Client: How can a minibinder grip a helical surface where a few nonpolar side chains sit among many charged ones? My target is a bacterial NIPSNAP domain-containing protein.

Target: MIPPIHQLRIYEIPKENKQVFLERFRDHALRIMKKYGFTIVAIWESEFKEKAEFVYLLEWKDETSMKLAWEGFMSDNEWKEIKAKTAKLHGNFVNSIEDRTLRLTEFSPEKGLLK

Starting binder: SIHNMTQAETVEKILETLDKIIDVIEKYGMKNYKEFLERSKKDPKLRKIADELKEYKERLRELKRR

The predicted pose of the binder on its target:
Amino acid sequence: MIPPIHQLRIYEIPKENKQVFLERFRDHALRIMKKYGFTIVAIWESEFKEKAEFVYLLEWKDETSMKLAWEGFMSDNEWKEIKAKTAKLHGNFVNSIEDRTLRLTEFSPEKGLLK
Amino acid sequence: SIHNMTQAETVEKILETLDKIIDVIEKYGMKNYKEFLERSKKDPKLRKIADELKEYKERLRELKRR
């Protein structure tokens, strides 16, 4: 049995656009991600050093599944259209993205995050 | 009616309404969506478009709460 991998995404969002970004993610990104097999463990918002952050954790069976899912999601015509139109209306939503692949240690208190 | 729309139909209407707003912004030389909203307070035709977007967004959120 091969343990799953996790992917941590940390977005720095301009404060003036945070609400529009959250709405777009809630209303569109989540639905389309599910279409491509994304499994979201949790979604957070925070403020770090006076910067607004949006954070989510994904669970993947393996790296191949992760690559295929992201390729599909980023190539999805509906998602591309939504991003283009919201960018025309509101400008750029994201200052930076951090992306980290994580693996649970054997001493983690939780043996699986969704199971 | 809006109450009978599926998720796919609602998304399609949202995208169409965004196109209308984008076209209006470009045609009338507005800076951005914020200016569109401000002008919509004084112009019933712009207000109708803004209200349609609100209604479709609310319908989509309603469909997702299931």

Consultant: It has to balance burying nonpolar surface against the cost of taking water away from charges. All the structures and binding outcomes we discuss are computed, and none is measured.

Client: In the binder's first helix, Ile22 rests against the target's Lys85, Lys88 and Leu89. Suppose I22D were present. Would the binder be poorer?

Consultant: Yes, it is predicted to be poorer, with no reliable bound arrangement. A well-fitting nonpolar side chain probably matters more here than a charge opposite the lysines.

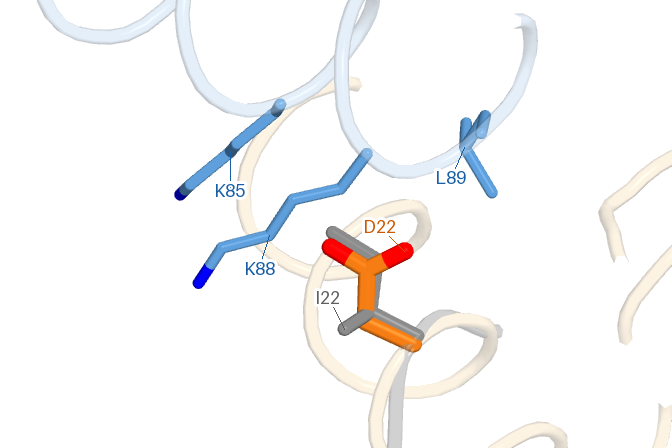
I22D overlaid on the earlier pose, with the old side chain gray, the new one orange and target Lys85, Lys88 and Leu89 blue. The close-ups each come from a single predicted structure, whose polar contacts are dashed; a bond that most other predictions lack is treated as absent in the text.

Client: Leu60, in the binder's third helix, touches target Asp27. Does L60A improve binding, or is it a liability?

Consultant: It's a predicted liability, and the mutant's placement is uncertain. Alanine may be too short to supply the same packing.

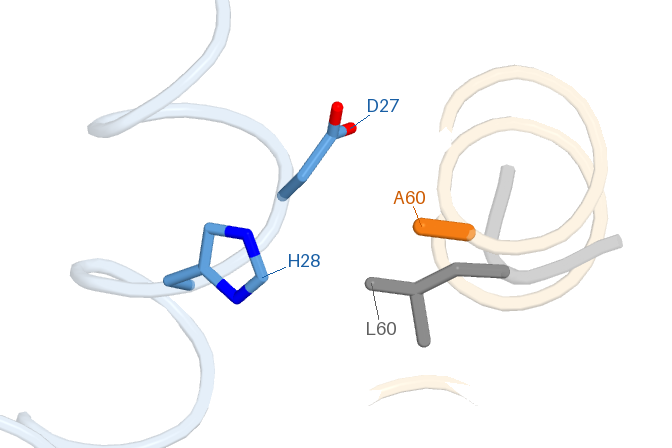
L60A with target Asp27 and His28.

Client: Back at binder Ile22, against target Lys85, Lys88 and Leu89, would binding be better or worse after I22L?

Consultant: Worse, in the prediction, again without a dependable pose. Leucine is similarly nonpolar, so isoleucine's shape seems to count too.

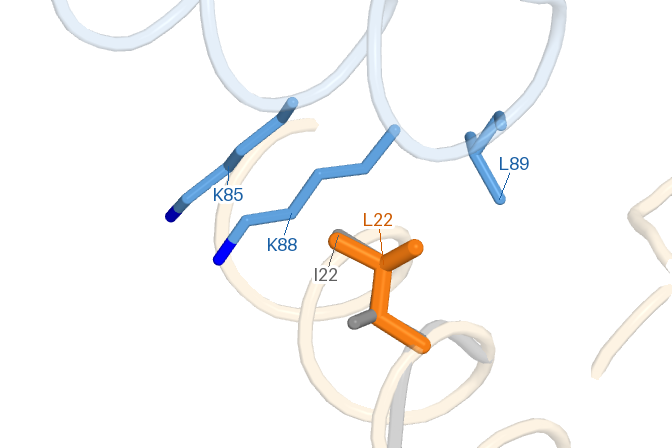
I22L overlaid on the earlier pose, with target Lys85, Lys88 and Leu89.

Client: Val11, in the binder's first helix, contacts target Glu78. Is the V11E mutant worse than the best design so far?

Consultant: Yes, it is expected to bind worse. Its contacts are uncertain, but the new acid may repel Glu78.

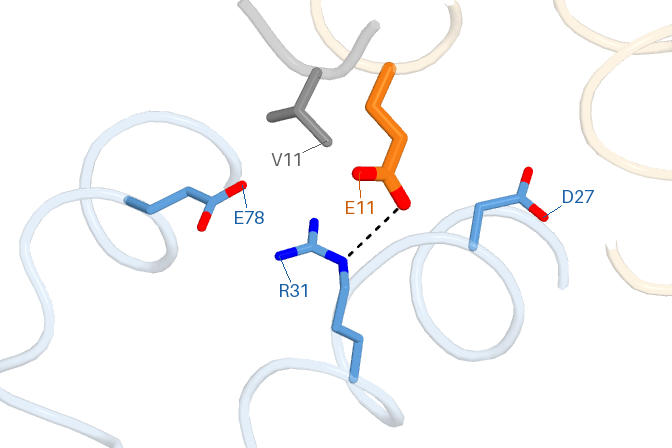
V11E with target Asp27, Arg31 and Glu78.

Client: Binder Asp19, on that same helix, forms a salt bridge with target Lys85 but lies near the like-charged target Glu81. What would you anticipate from D19S?

Consultant: A decline in modelled binding, with no clear docking position. Losing the bridge probably outweighs any relief from repulsion.

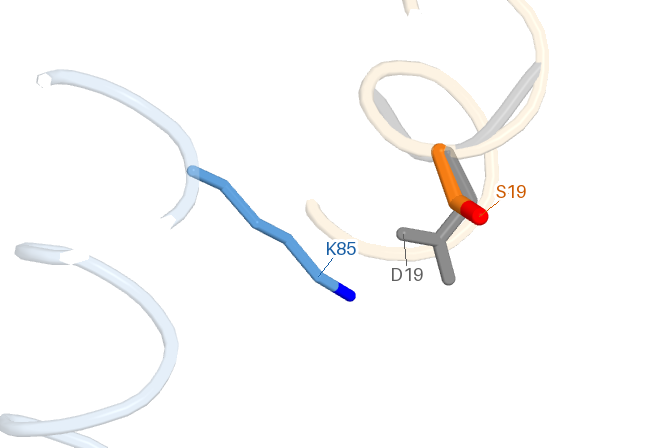
D19S overlaid on the earlier pose, with target Lys85.

Client: Asn32, in a binder loop, only grazes target Leu89. Is N32I an upgrade?

Consultant: No, a predicted downgrade, and there are no trustworthy contacts to explain it. The starting binder remains the best design so far.

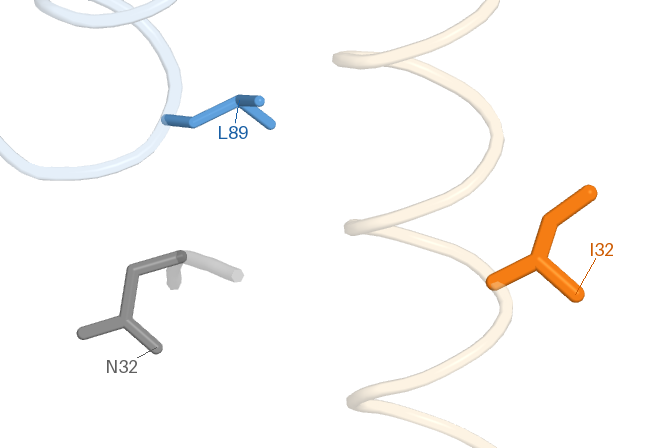
N32I overlaid on the earlier pose, with target Leu89.

Client: Leu18, in the binder's first helix, lies against target Lys85 and Leu89. Suppose L18Y were present. Would binding suffer?

Consultant: No, it is predicted to be far better, and this substitution carries forward. Tyr18 keeps both contacts and adds target Thr86, although binder Val11 leaves target Glu78. The larger ring probably fills the space more completely.

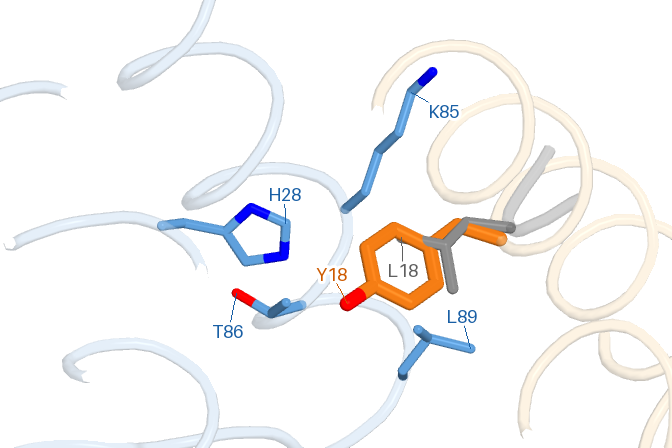
L18Y with target His28, Lys85, Thr86 and Leu89.

Client: With binder Tyr18 covering target Lys85, Thr86 and Leu89, does Y18E help or hurt?

Consultant: It hurts predicted binding greatly. Glu18 retains only Leu89, while binder Gln7 and Asp19 lose their packing against target Arg31 and Lys85, respectively. A flexible acid apparently cannot replace the ring's broad surface.

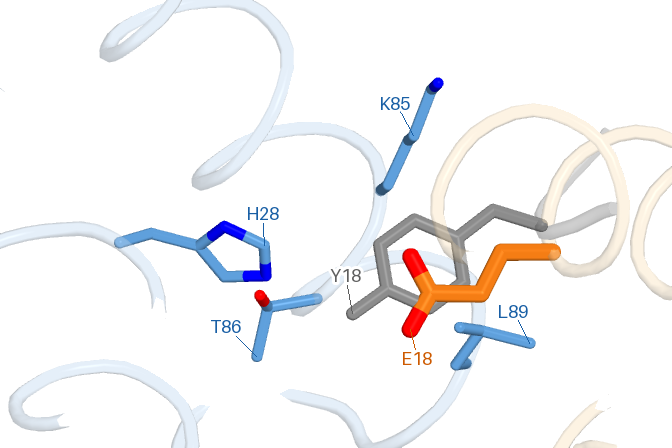
Y18E with target His28, Lys85, Thr86 and Leu89.

Client: Ile25, in the binder's first helix, hardly reaches target Leu89. Would binding be better or worse after I25L?

Consultant: Far better, as computed, so the best design so far now has Tyr18 and Leu25. Leu25 settles against Leu89, and binder Lys57 gains contact with target Glu23. Branching farther from the backbone probably puts leucine's bulk within reach of the target.

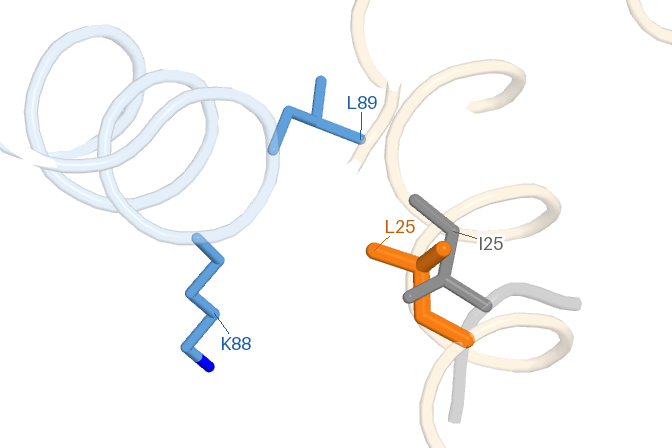
I25L with target Lys88 and Leu89.

Client: In this design, binder Tyr18 still meets target Lys85, Thr86 and Leu89. Is the binder worse after Y18E here?

Consultant: Yes, far worse in the prediction. Again Glu18 holds only Leu89, and among other shifts binder Asp19 stops packing against Lys85. Leu25 doesn't appear to compensate for the missing ring.

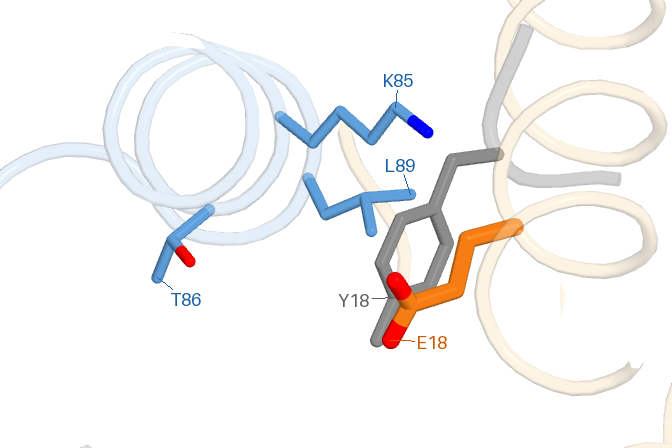
Y18E with target Lys85, Thr86 and Leu89.

Client: Lys57, in the binder's third helix, makes a salt bridge with target Glu23. What would you expect from K57R?

Consultant: A decline in predicted binding. Arg57 bridges to both Glu23 and target Asp27, and binder Tyr18 gains a hydrogen bond to target His28. However, the arginine also sits near target Arg26. That repulsion, or the rearranged packing of binder Val11 and Leu15, may outweigh the gains.

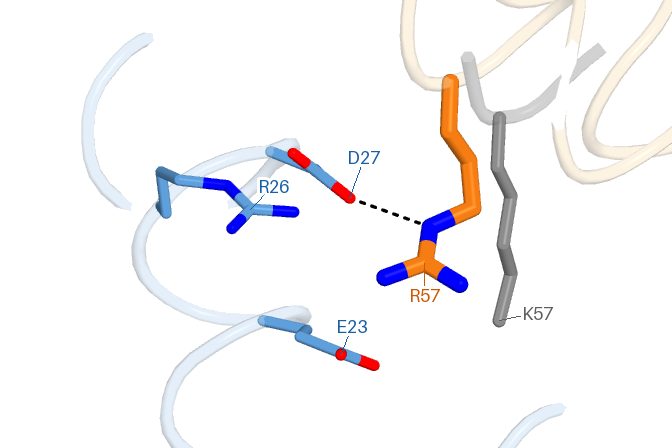
K57R with target Glu23, Arg26 and Asp27.

Client: Binder Ile22 still lies among target Lys85, Lys88 and Leu89. Is I22E an upgrade over the best design so far?

Consultant: No, it's a large predicted downgrade, with no convincing pose. Taken with the aspartate and leucine mutants, this suggests that isoleucine fits closely against Leu89 and the lysines' hydrocarbon stems.

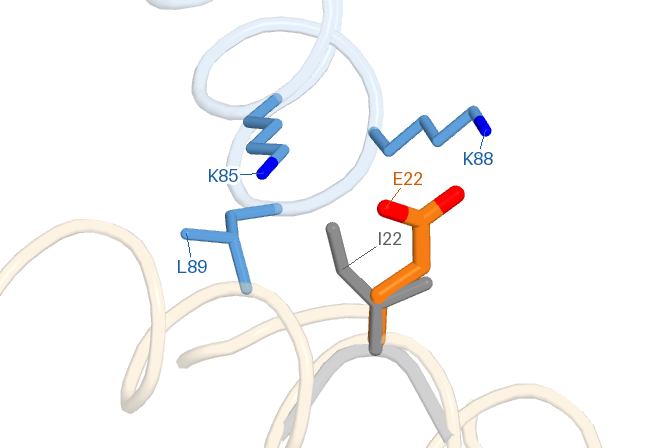
I22E overlaid on the earlier pose, with target Lys85, Lys88 and Leu89.

Client: Tyr33, in the binder's second helix, touches target Leu89 and His90, and its backbone hydrogen-bonds to that of Leu89. Suppose Y33Q were present. Would the binder be poorer?

Consultant: Yes, it is modelled as far poorer. Gln33 keeps those contacts, but binder Leu15 and Lys57 lose packing against target Glu81 and Glu23, respectively. The local contacts don't explain the drop; perhaps the ring helps seat the whole binder.

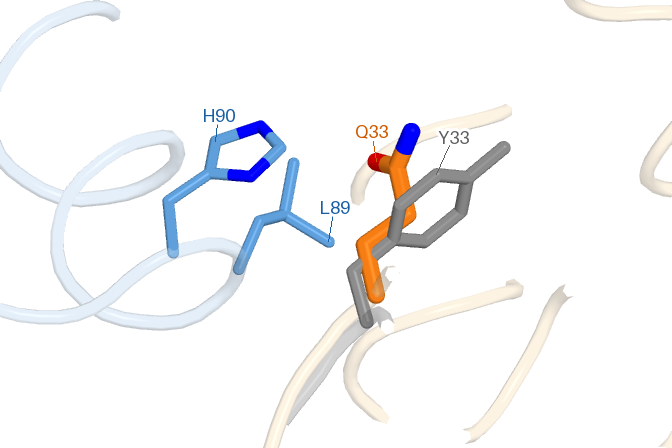
Y33Q with target Leu89 and His90.

Client: Lys64, in the binder's third helix, leans on target Asp27. Does K64L improve binding, or is it a liability?

Consultant: It improves predicted binding and carries forward. Leu64 still touches Asp27, which gains a salt bridge with binder Arg61 and loses contact with binder Leu60. Removing the lysine's charge may leave Asp27 freer to pair with Arg61.

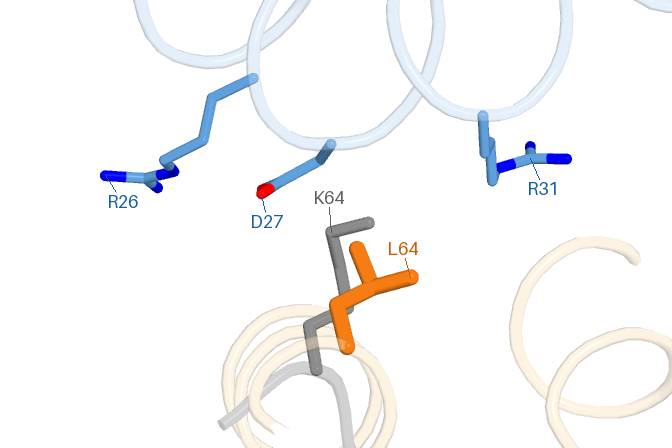
K64L with target Arg26, Asp27 and Arg31.

Client: Binder Leu25 sits against target Leu89. Would binding be better or worse after L25K?

Consultant: Worse, according to the prediction. Lys25 only brushes target Lys88 and Leu89, much as isoleucine only brushed Leu89, so close nonpolar packing seems to be what this position contributes.

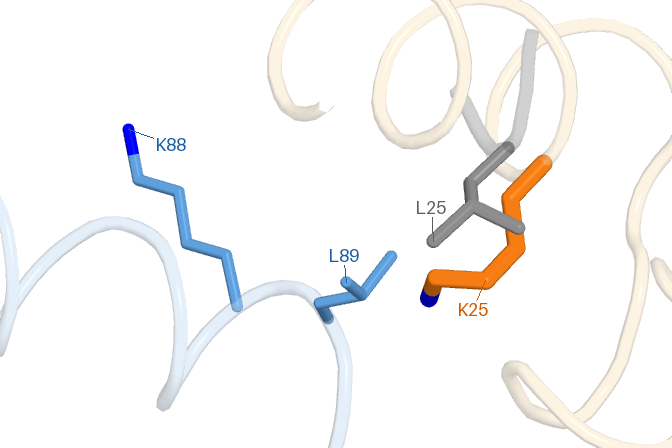
L25K with target Lys88 and Leu89.

Client: Binder Val11 now contacts target His28. Is the V11I mutant worse than the best design so far?

Consultant: No, it is expected to bind about the same, so valine stays. Ile11 meets target Arg31 instead, and binder Leu15 loses target Ile82. The position seems to tolerate either nonpolar side chain.

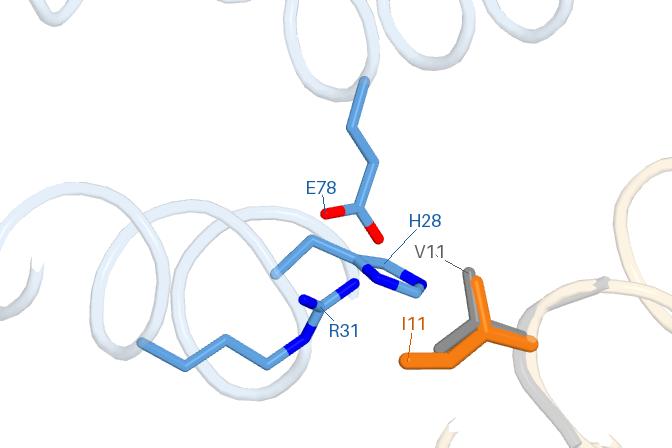
V11I with target His28, Arg31 and Glu78.

Client: Which design ranks highest overall?

Consultant: The one combining L18Y, I25L and K64L. It is predicted to bind far better than the start, and its interface is modelled with confidence.

Its sequence: SIHNMTQAETVEKILETYDKIIDVLEKYGMKNYKEFLERSKKDPKLRKIADELKEYKERLRELLRR

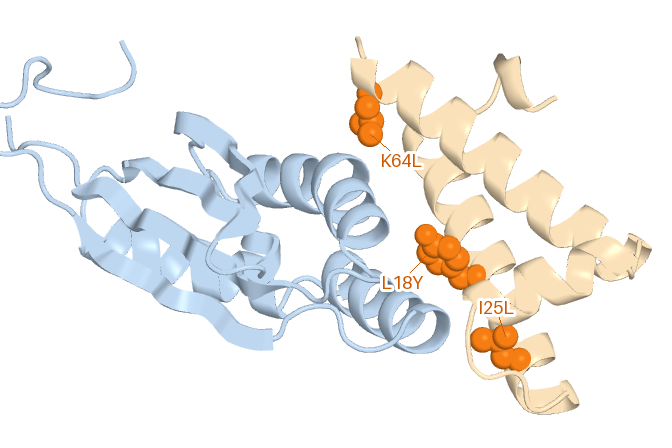
The final complex, with the target pale blue, the binder pale orange and side chains that differ from the start as orange spheres.

Client: What does this target want from a binder?

Consultant: The predictions favor well-shaped nonpolar and aromatic side chains around target Leu89. On the binder, that means tyrosine at 18, isoleucine at 22, leucine at 25 and tyrosine at 33. Binder Leu15 and Ile21 add packing, though no mutant tests them, and position 11 accepts valine or isoleucine.

For the surrounding charges, they favor binder Asp19 opposite target Lys85, binder Lys57 opposite target Glu23, and leucine at binder position 64, with binder Arg61 pairing with target Asp27.

They argue against acids at binder positions 11, 18 and 22, lysine at 25, isoleucine at 32 and glutamine at 33, and, in the starting design, against trimming Asp19 or Leu60. Even conservative substitutions need care, since leucine at 22 and arginine at 57 both weaken predicted binding.